# A minibinder against an EthD domain-containing protein

The surface that this minibinder covered on its target, an EthD domain-containing protein from Dothideomycetes, was formed by helices and adjoining strands, and it mixed hydrophobic with charged side chains. The 70-residue binder met it with its first helix, the following loop and its C-terminal tail. Every structure and binding outcome described here was predicted by computation, and none was measured.

Target sequence: MVYSIILFCSRKPGISPAEFKDHWENKHVPLLKSVTGPHFPLAHTRRYISRSEGGAGTLVGLSAGDDRTANPPAVLVGNPEEIDWDGFAELTFKDELHFRKFFAIVNEPDAAARIREDEEMFSDSNKLKVIVVGDTRSTERD

Starting binder: SDPFRPYEIAARLMESLAERMEEKGYDGTAKYRHLVRIYREHKRALERKDRAAAERLLREFQKLEHLRFL

Each mutant was made from the best design so far, the incumbent, and compared with it. Mutated residues always belong to the binder, and their contact partners to the target.

## The first helix and its loop

The first mutant changed methionine 21 to aspartate and tyrosine 26 to leucine. Met21 had rested on the target's Pro109, while Tyr26, in the loop, covered Glu108, Pro109 and Asp110 and hydrogen-bonded to the last. Predicted affinity fell sharply, and no reliable pose remained. Aspartate beside an acidic patch and the missing hydroxyl were both plausible causes.

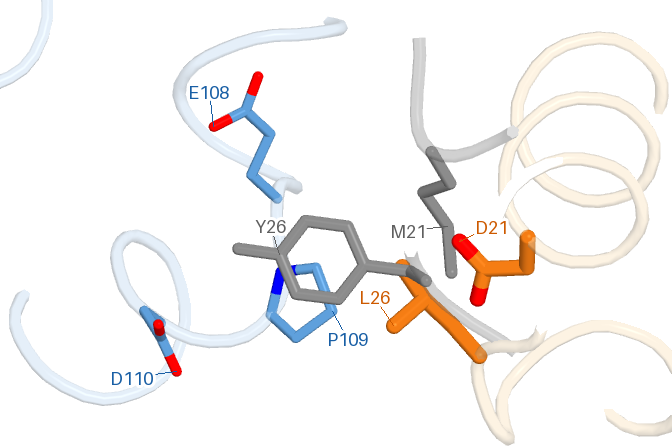
Methionine 21 to aspartate and tyrosine 26 to leucine near Glu108, Pro109 and Asp110, with old side chains gray, new ones orange and target residues blue. Each close-up shows one of several predicted models, with close polar atoms joined by dashes; the discussion ignores those that don't recur across predictions.

Next came leucine 17 to methionine with tyrosine 26 to histidine. Leu17 had lain against the target's Phe103, Ala104 and Asn107. The pair greatly weakened modelled binding and left the binder's placement uncertain. Flexible methionine may have packed less well, or the shorter histidine may have missed Asp110.

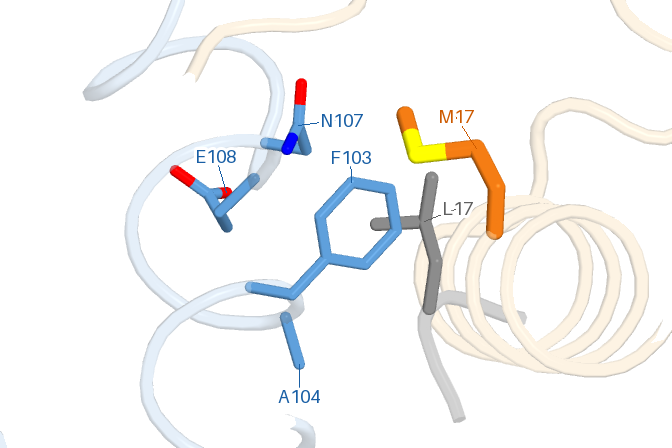
Leucine 17 to methionine beside target Phe103, Ala104 and Asn107.

## Helix and tail around the target's Phe103

Arginine 12 to glutamine was paired with phenylalanine 69 to leucine. Arg12 had formed a salt bridge with Glu96, and Phe69, in the tail, had touched Phe103 and Val130. With these mutations, binding was predicted to be severely compromised. No dependable complex emerged, perhaps because leucine could not replace the ring's broad surface.

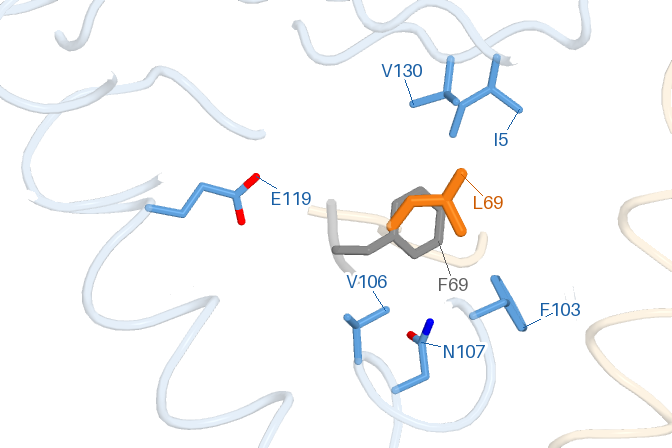
Phenylalanine 69 to leucine near target Phe103 and Val130.

Leucine 13 to phenylalanine and leucine 17 to isoleucine altered successive helical turns over the target's Phe103; Leu13 had also touched Phe99 and Arg100. This binder was expected to bind far less strongly, and could not be placed with confidence. Both replacements were hydrophobic, so shape probably mattered here.

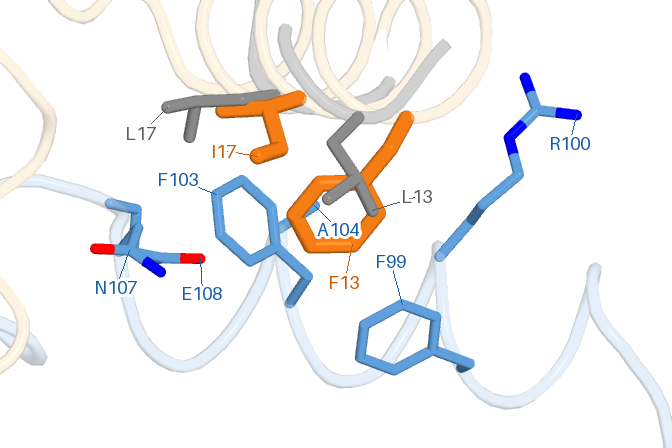
Leucine 13 to phenylalanine and leucine 17 to isoleucine, overlaid on the earlier pose by target Phe99 and Phe103.

Phenylalanine 69 to serine came with leucine 70 to serine, at the residue that had reached Leu7 on a target strand. Computed affinity dropped steeply, with no trustworthy pose. Small polar side chains presumably left the hydrophobic surface beneath the tail uncovered.

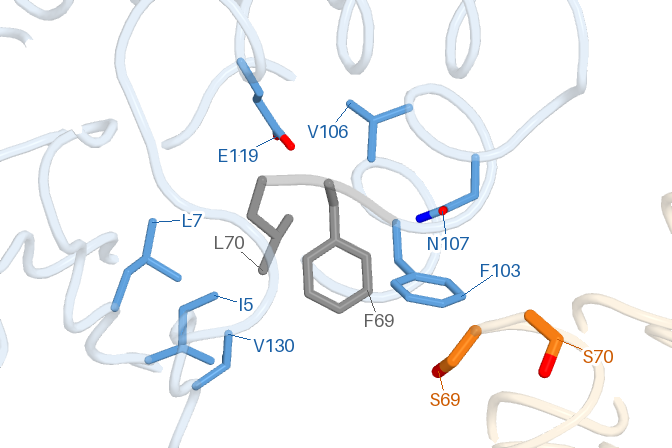
Phenylalanine 69 and leucine 70 to serine, overlaid on the earlier pose by target Leu7, Phe103 and Val130.

## The charged flanks and the tail

Arginine 12 to asparagine, at the bridge to Glu96, accompanied histidine 42 to leucine, a second-helix position without lasting target contact. Together they greatly strengthened predicted binding, and both passed into the new incumbent. Asn12 lay against the target's Arg100 and made a backbone hydrogen bond with it. The binder's Glu15 gained a salt bridge to Arg100, and its Phe61 met Phe103. Removing a positive charge near Arg100 may have helped, or Leu42, still off the interface, may have steadied the fold.

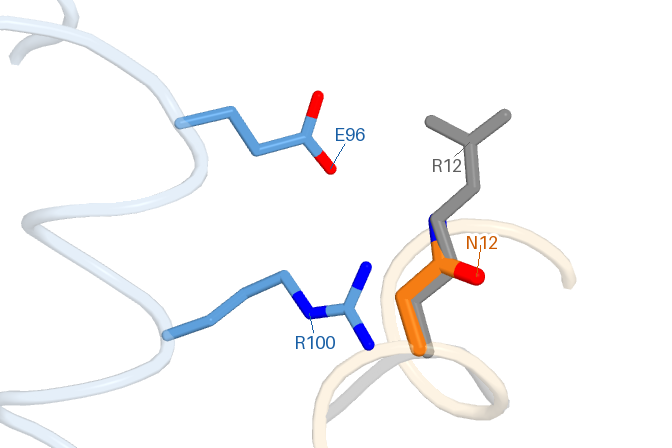
Arginine 12 to asparagine beside target Glu96 and Arg100.

Asparagine 12 to arginine was then combined with arginine 20 to leucine. Arg20 had touched Ala104 and formed a salt bridge with Glu108. In the prediction, binding was badly compromised. Leu20 packed against Ala104, Ile105 and Glu108 but offered no charge, while Arg12 sat near the like-charged Arg100, which lost its bridge to the binder's Glu15. A new bridge from the binder's Lys24 to Glu108 apparently could not compensate.

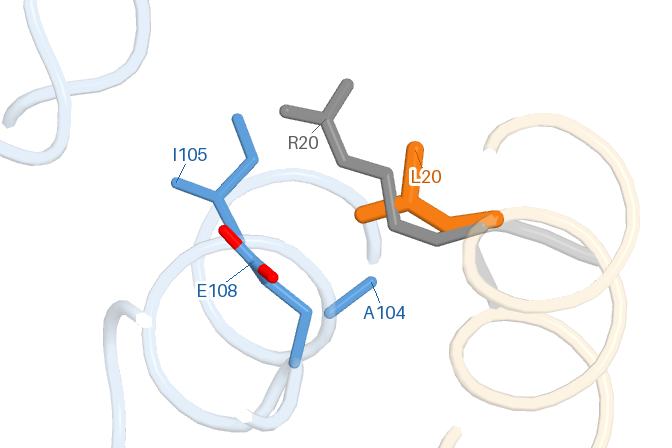
Arginine 20 to leucine near target Ala104, Ile105 and Glu108.

In the tail, leucine 67 to proline joined leucine 70 to isoleucine. Leu67 had touched Phe103, and Leu70 by now sat among Leu7, Cys9, Trp24 and Glu119, with a backbone hydrogen bond to His44. The mutant was predicted to bind much less strongly and had no settled pose. A stiffer backbone together with a differently branched tip may have misaligned the tail.

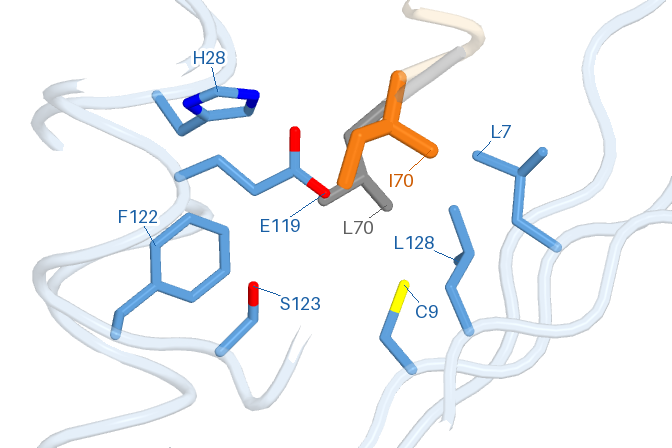
Leucine 70 to isoleucine near target Leu7, Cys9 and Glu119.

Asparagine 12 to arginine returned with arginine 20 to histidine, again changing the partners of the target's Arg100 and Glu108. Predicted affinity stayed about level, and the incumbent was kept. Arg12 bridged to Glu96, though still near Arg100, and His20 hydrogen-bonded to Glu108. Only position 20 distinguished this mutant from the Leu20 one, suggesting that Glu108 needed a polar partner there.

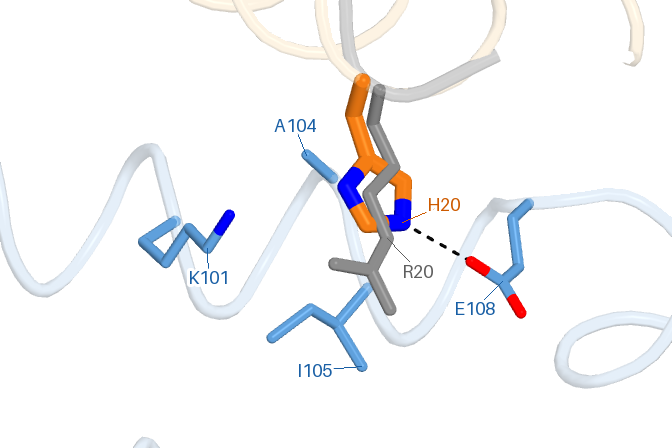
Arginine 20 to histidine near target Ala104, Ile105 and Glu108.

## The third helix and the base of the tail

Phenylalanine 61 to aspartate and arginine 68 to aspartate followed. Phe61, on the third helix, had touched Phe103. Arg68 had stretched along Val106, Asn107, Ala112, Ile115 and Arg116, with a backbone hydrogen bond to Asn107 and a salt bridge to Glu119. The mutations weakened computed binding drastically, leaving no credible pose. Carboxylates probably suited neither the aromatic Phe103 nor the acidic Glu119.

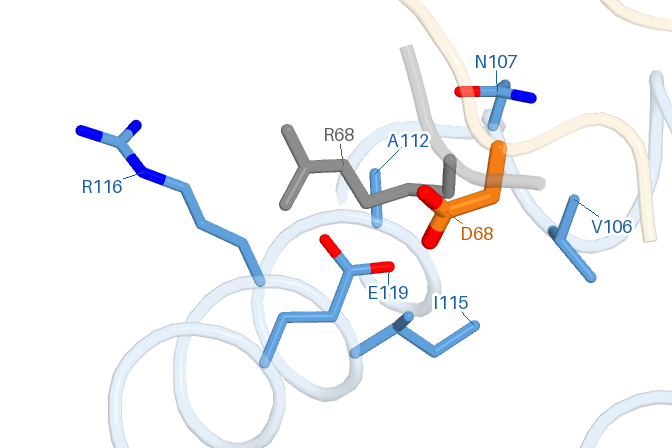
Arginine 68 to aspartate, overlaid on the earlier pose by target Ile115, Arg116 and Glu119.

Leucine 13 to tryptophan and arginine 68 to tyrosine changed a contact with Phe99 and the same bridge to Glu119. Binding was expected to suffer heavily. Trp13 met Phe99, Phe103 and Val132 but left Arg100, and Tyr68 only grazed Asn107 and Leu128. A rigid, neutral ring seemed a poor substitute for arginine, although tryptophan's bulk may have contributed.

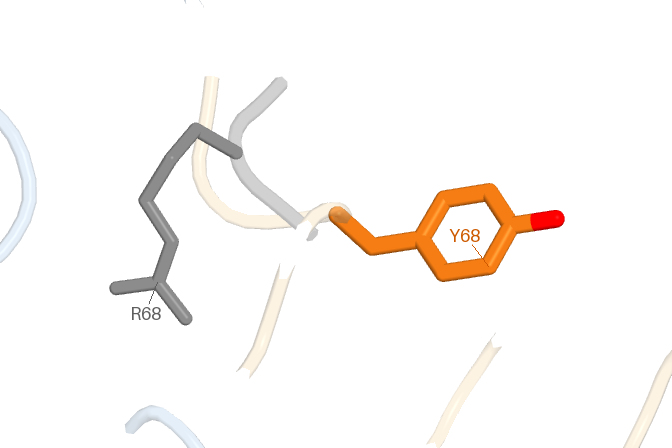
Arginine 68 to tyrosine, with the old binder overlaid on the new pose.

Glutamate 65 to phenylalanine, at a third-helix position with no persistent target contact, came with leucine 67 to proline, beside Phe103. This binder was predicted to bind more strongly and became the incumbent, carrying both mutations. Phe65 stayed off the target, Pro67 still touched Phe103, and the binder's Arg68 lost some packing, so the contacts did not explain the gain.

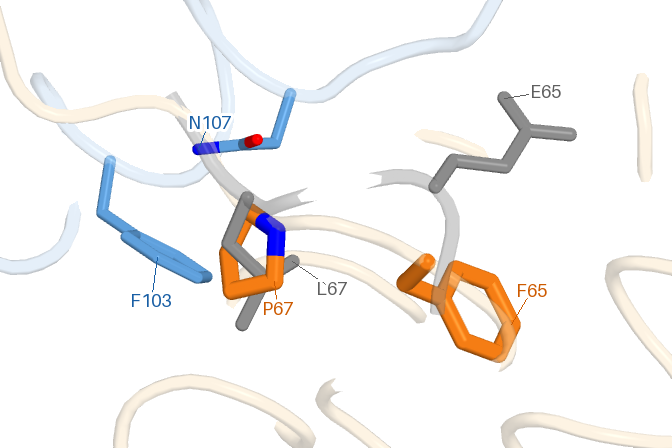
Glutamate 65 to phenylalanine and leucine 67 to proline, with target Phe103 and Asn107.

## The middle of the first helix

Leucine 13 to valine, over Phe99 and Phe103, was tested with serine 16 to tyrosine, at a hydrogen bond to Arg100. Modelled affinity fell. Val13 kept leucine's partners, while Tyr16 lay on Leu97, Arg100 and Lys101 without that bond. Arg100 also lost its backbone hydrogen bond with the binder's Asn12 and its bridge to Glu15, suggesting that the large ring disturbed this polar network.

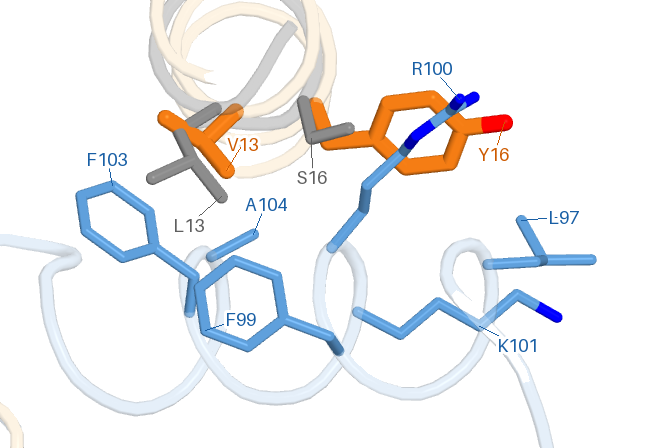
Leucine 13 to valine and serine 16 to tyrosine near target Phe99, Arg100 and Phe103.

Leucine 13 to phenylalanine and leucine 17 to glutamate replaced the helix's leucines on Phe103. They weakened predicted binding greatly, and no convincing pose was found. Burying a charge was probably costly, though Phe13 had also appeared in an earlier mutant that lost its pose.

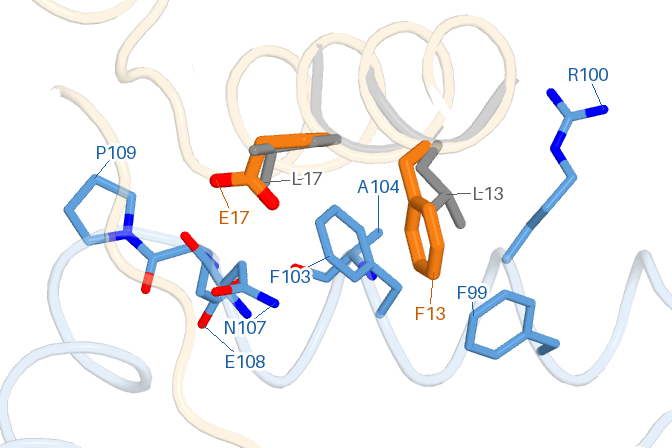
Leucine 13 to phenylalanine and leucine 17 to glutamate, overlaid on the earlier pose by target Phe99, Phe103 and Ala104.

## The tail's pocket and the interface rim

Proline 67 to leucine, against Phe103, accompanied leucine 70 to isoleucine, in the pocket of Leu7, Cys9, Trp24 and Glu119. Binding was predicted to be compromised. Leu67 retained Phe103, and Ile70 added His28 and Leu128, while the binder's Arg68 slipped off Val106. Lost proline rigidity or an awkward isoleucine fit could have outweighed the added contacts.

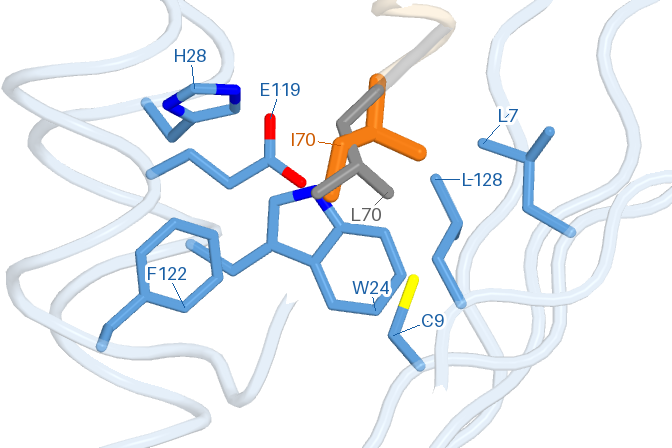
Leucine 70 to isoleucine among target Leu7, Trp24, His28 and Leu128.

Arginine 20 to asparagine changed the bridge to Glu108, and phenylalanine 69 to asparagine replaced a ring lying on Phe99, Phe103 and Val130. The mutant was expected to bind far less strongly. Asn20 still hydrogen-bonded to Glu108, but Asn69 merely brushed Asn107 and Ile115, and the binder's Leu70 lost Cys9 and Trp24. The ring had probably held the tail in place.

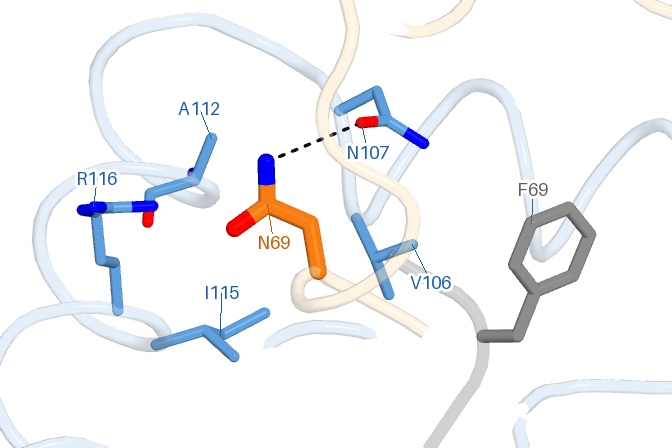
Phenylalanine 69 to asparagine near target Asn107 and Ile115, with the old binder overlaid on the new pose.

Glutamate 15 to glutamine and methionine 21 to valine altered the partners of the target's Arg100 and Pro109. Computed affinity declined. Each new side chain scarcely reached its partner, plausibly because glutamine lacked the charge and valine the length.

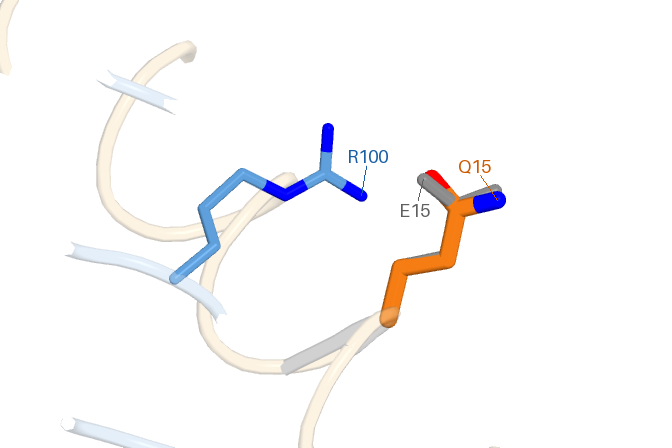
Glutamate 15 to glutamine beside target Arg100.

Asparagine 12 to arginine, at a residue now hydrogen-bonded to Glu96 and Arg100, came with leucine 70 to glutamine in the pocket. These left predicted binding roughly as it was, and the incumbent stood. Arg12 bridged to Glu96, while Gln70 touched Leu7, hydrogen-bonded to Trp24 and Glu119, and made a backbone hydrogen bond with His28. Those polar bonds may have repaid the lost hydrophobic packing.

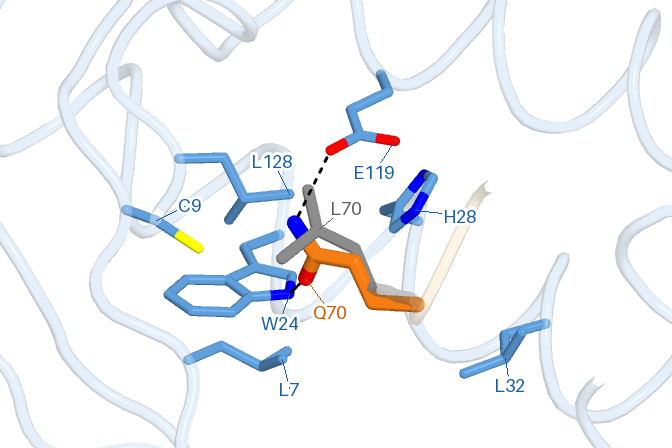
Leucine 70 to glutamine among target Leu7, Trp24, His28 and Glu119.

## The whole interface

The best design carried arginine 12 to asparagine, histidine 42 to leucine, glutamate 65 to phenylalanine and leucine 67 to proline. Its interface was confidently modelled, and its predicted binding far exceeded that of the starting binder.

Final sequence: SDPFRPYEIAANLMESLAERMEEKGYDGTAKYRHLVRIYRELKRALERKDRAAAERLLREFQKLFHPRFL

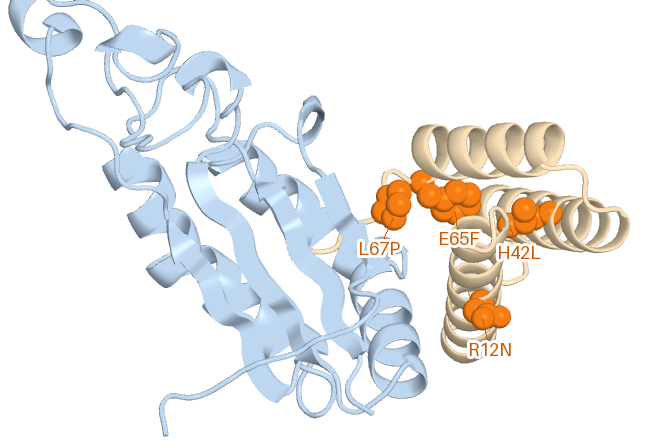
The final complex, with the target pale blue, the binder pale orange and side chains differing from the start as orange spheres.

The predictions favored a hydrophobic center around the target's Phe103, built from the binder's Leu13, Leu17, Phe61, Pro67 and Phe69. Around it they favored matched polar groups: acidic Glu15 and small Ser16 for the target's Arg100, arginine or perhaps histidine at 20 for Glu108, Tyr26 for Asp110, and Arg68 for Glu119. Met21 covered the target's Pro109, and leucine suited position 70, where glutamine was tolerated alongside Arg12.

The changes to avoid appeared to be large rings at 13, acids at 17, 21, 61 or 68, leucine at 20, isoleucine at 70, and loss of the ring at 69. Because mutations came in pairs, most of these single-position preferences remained inferences.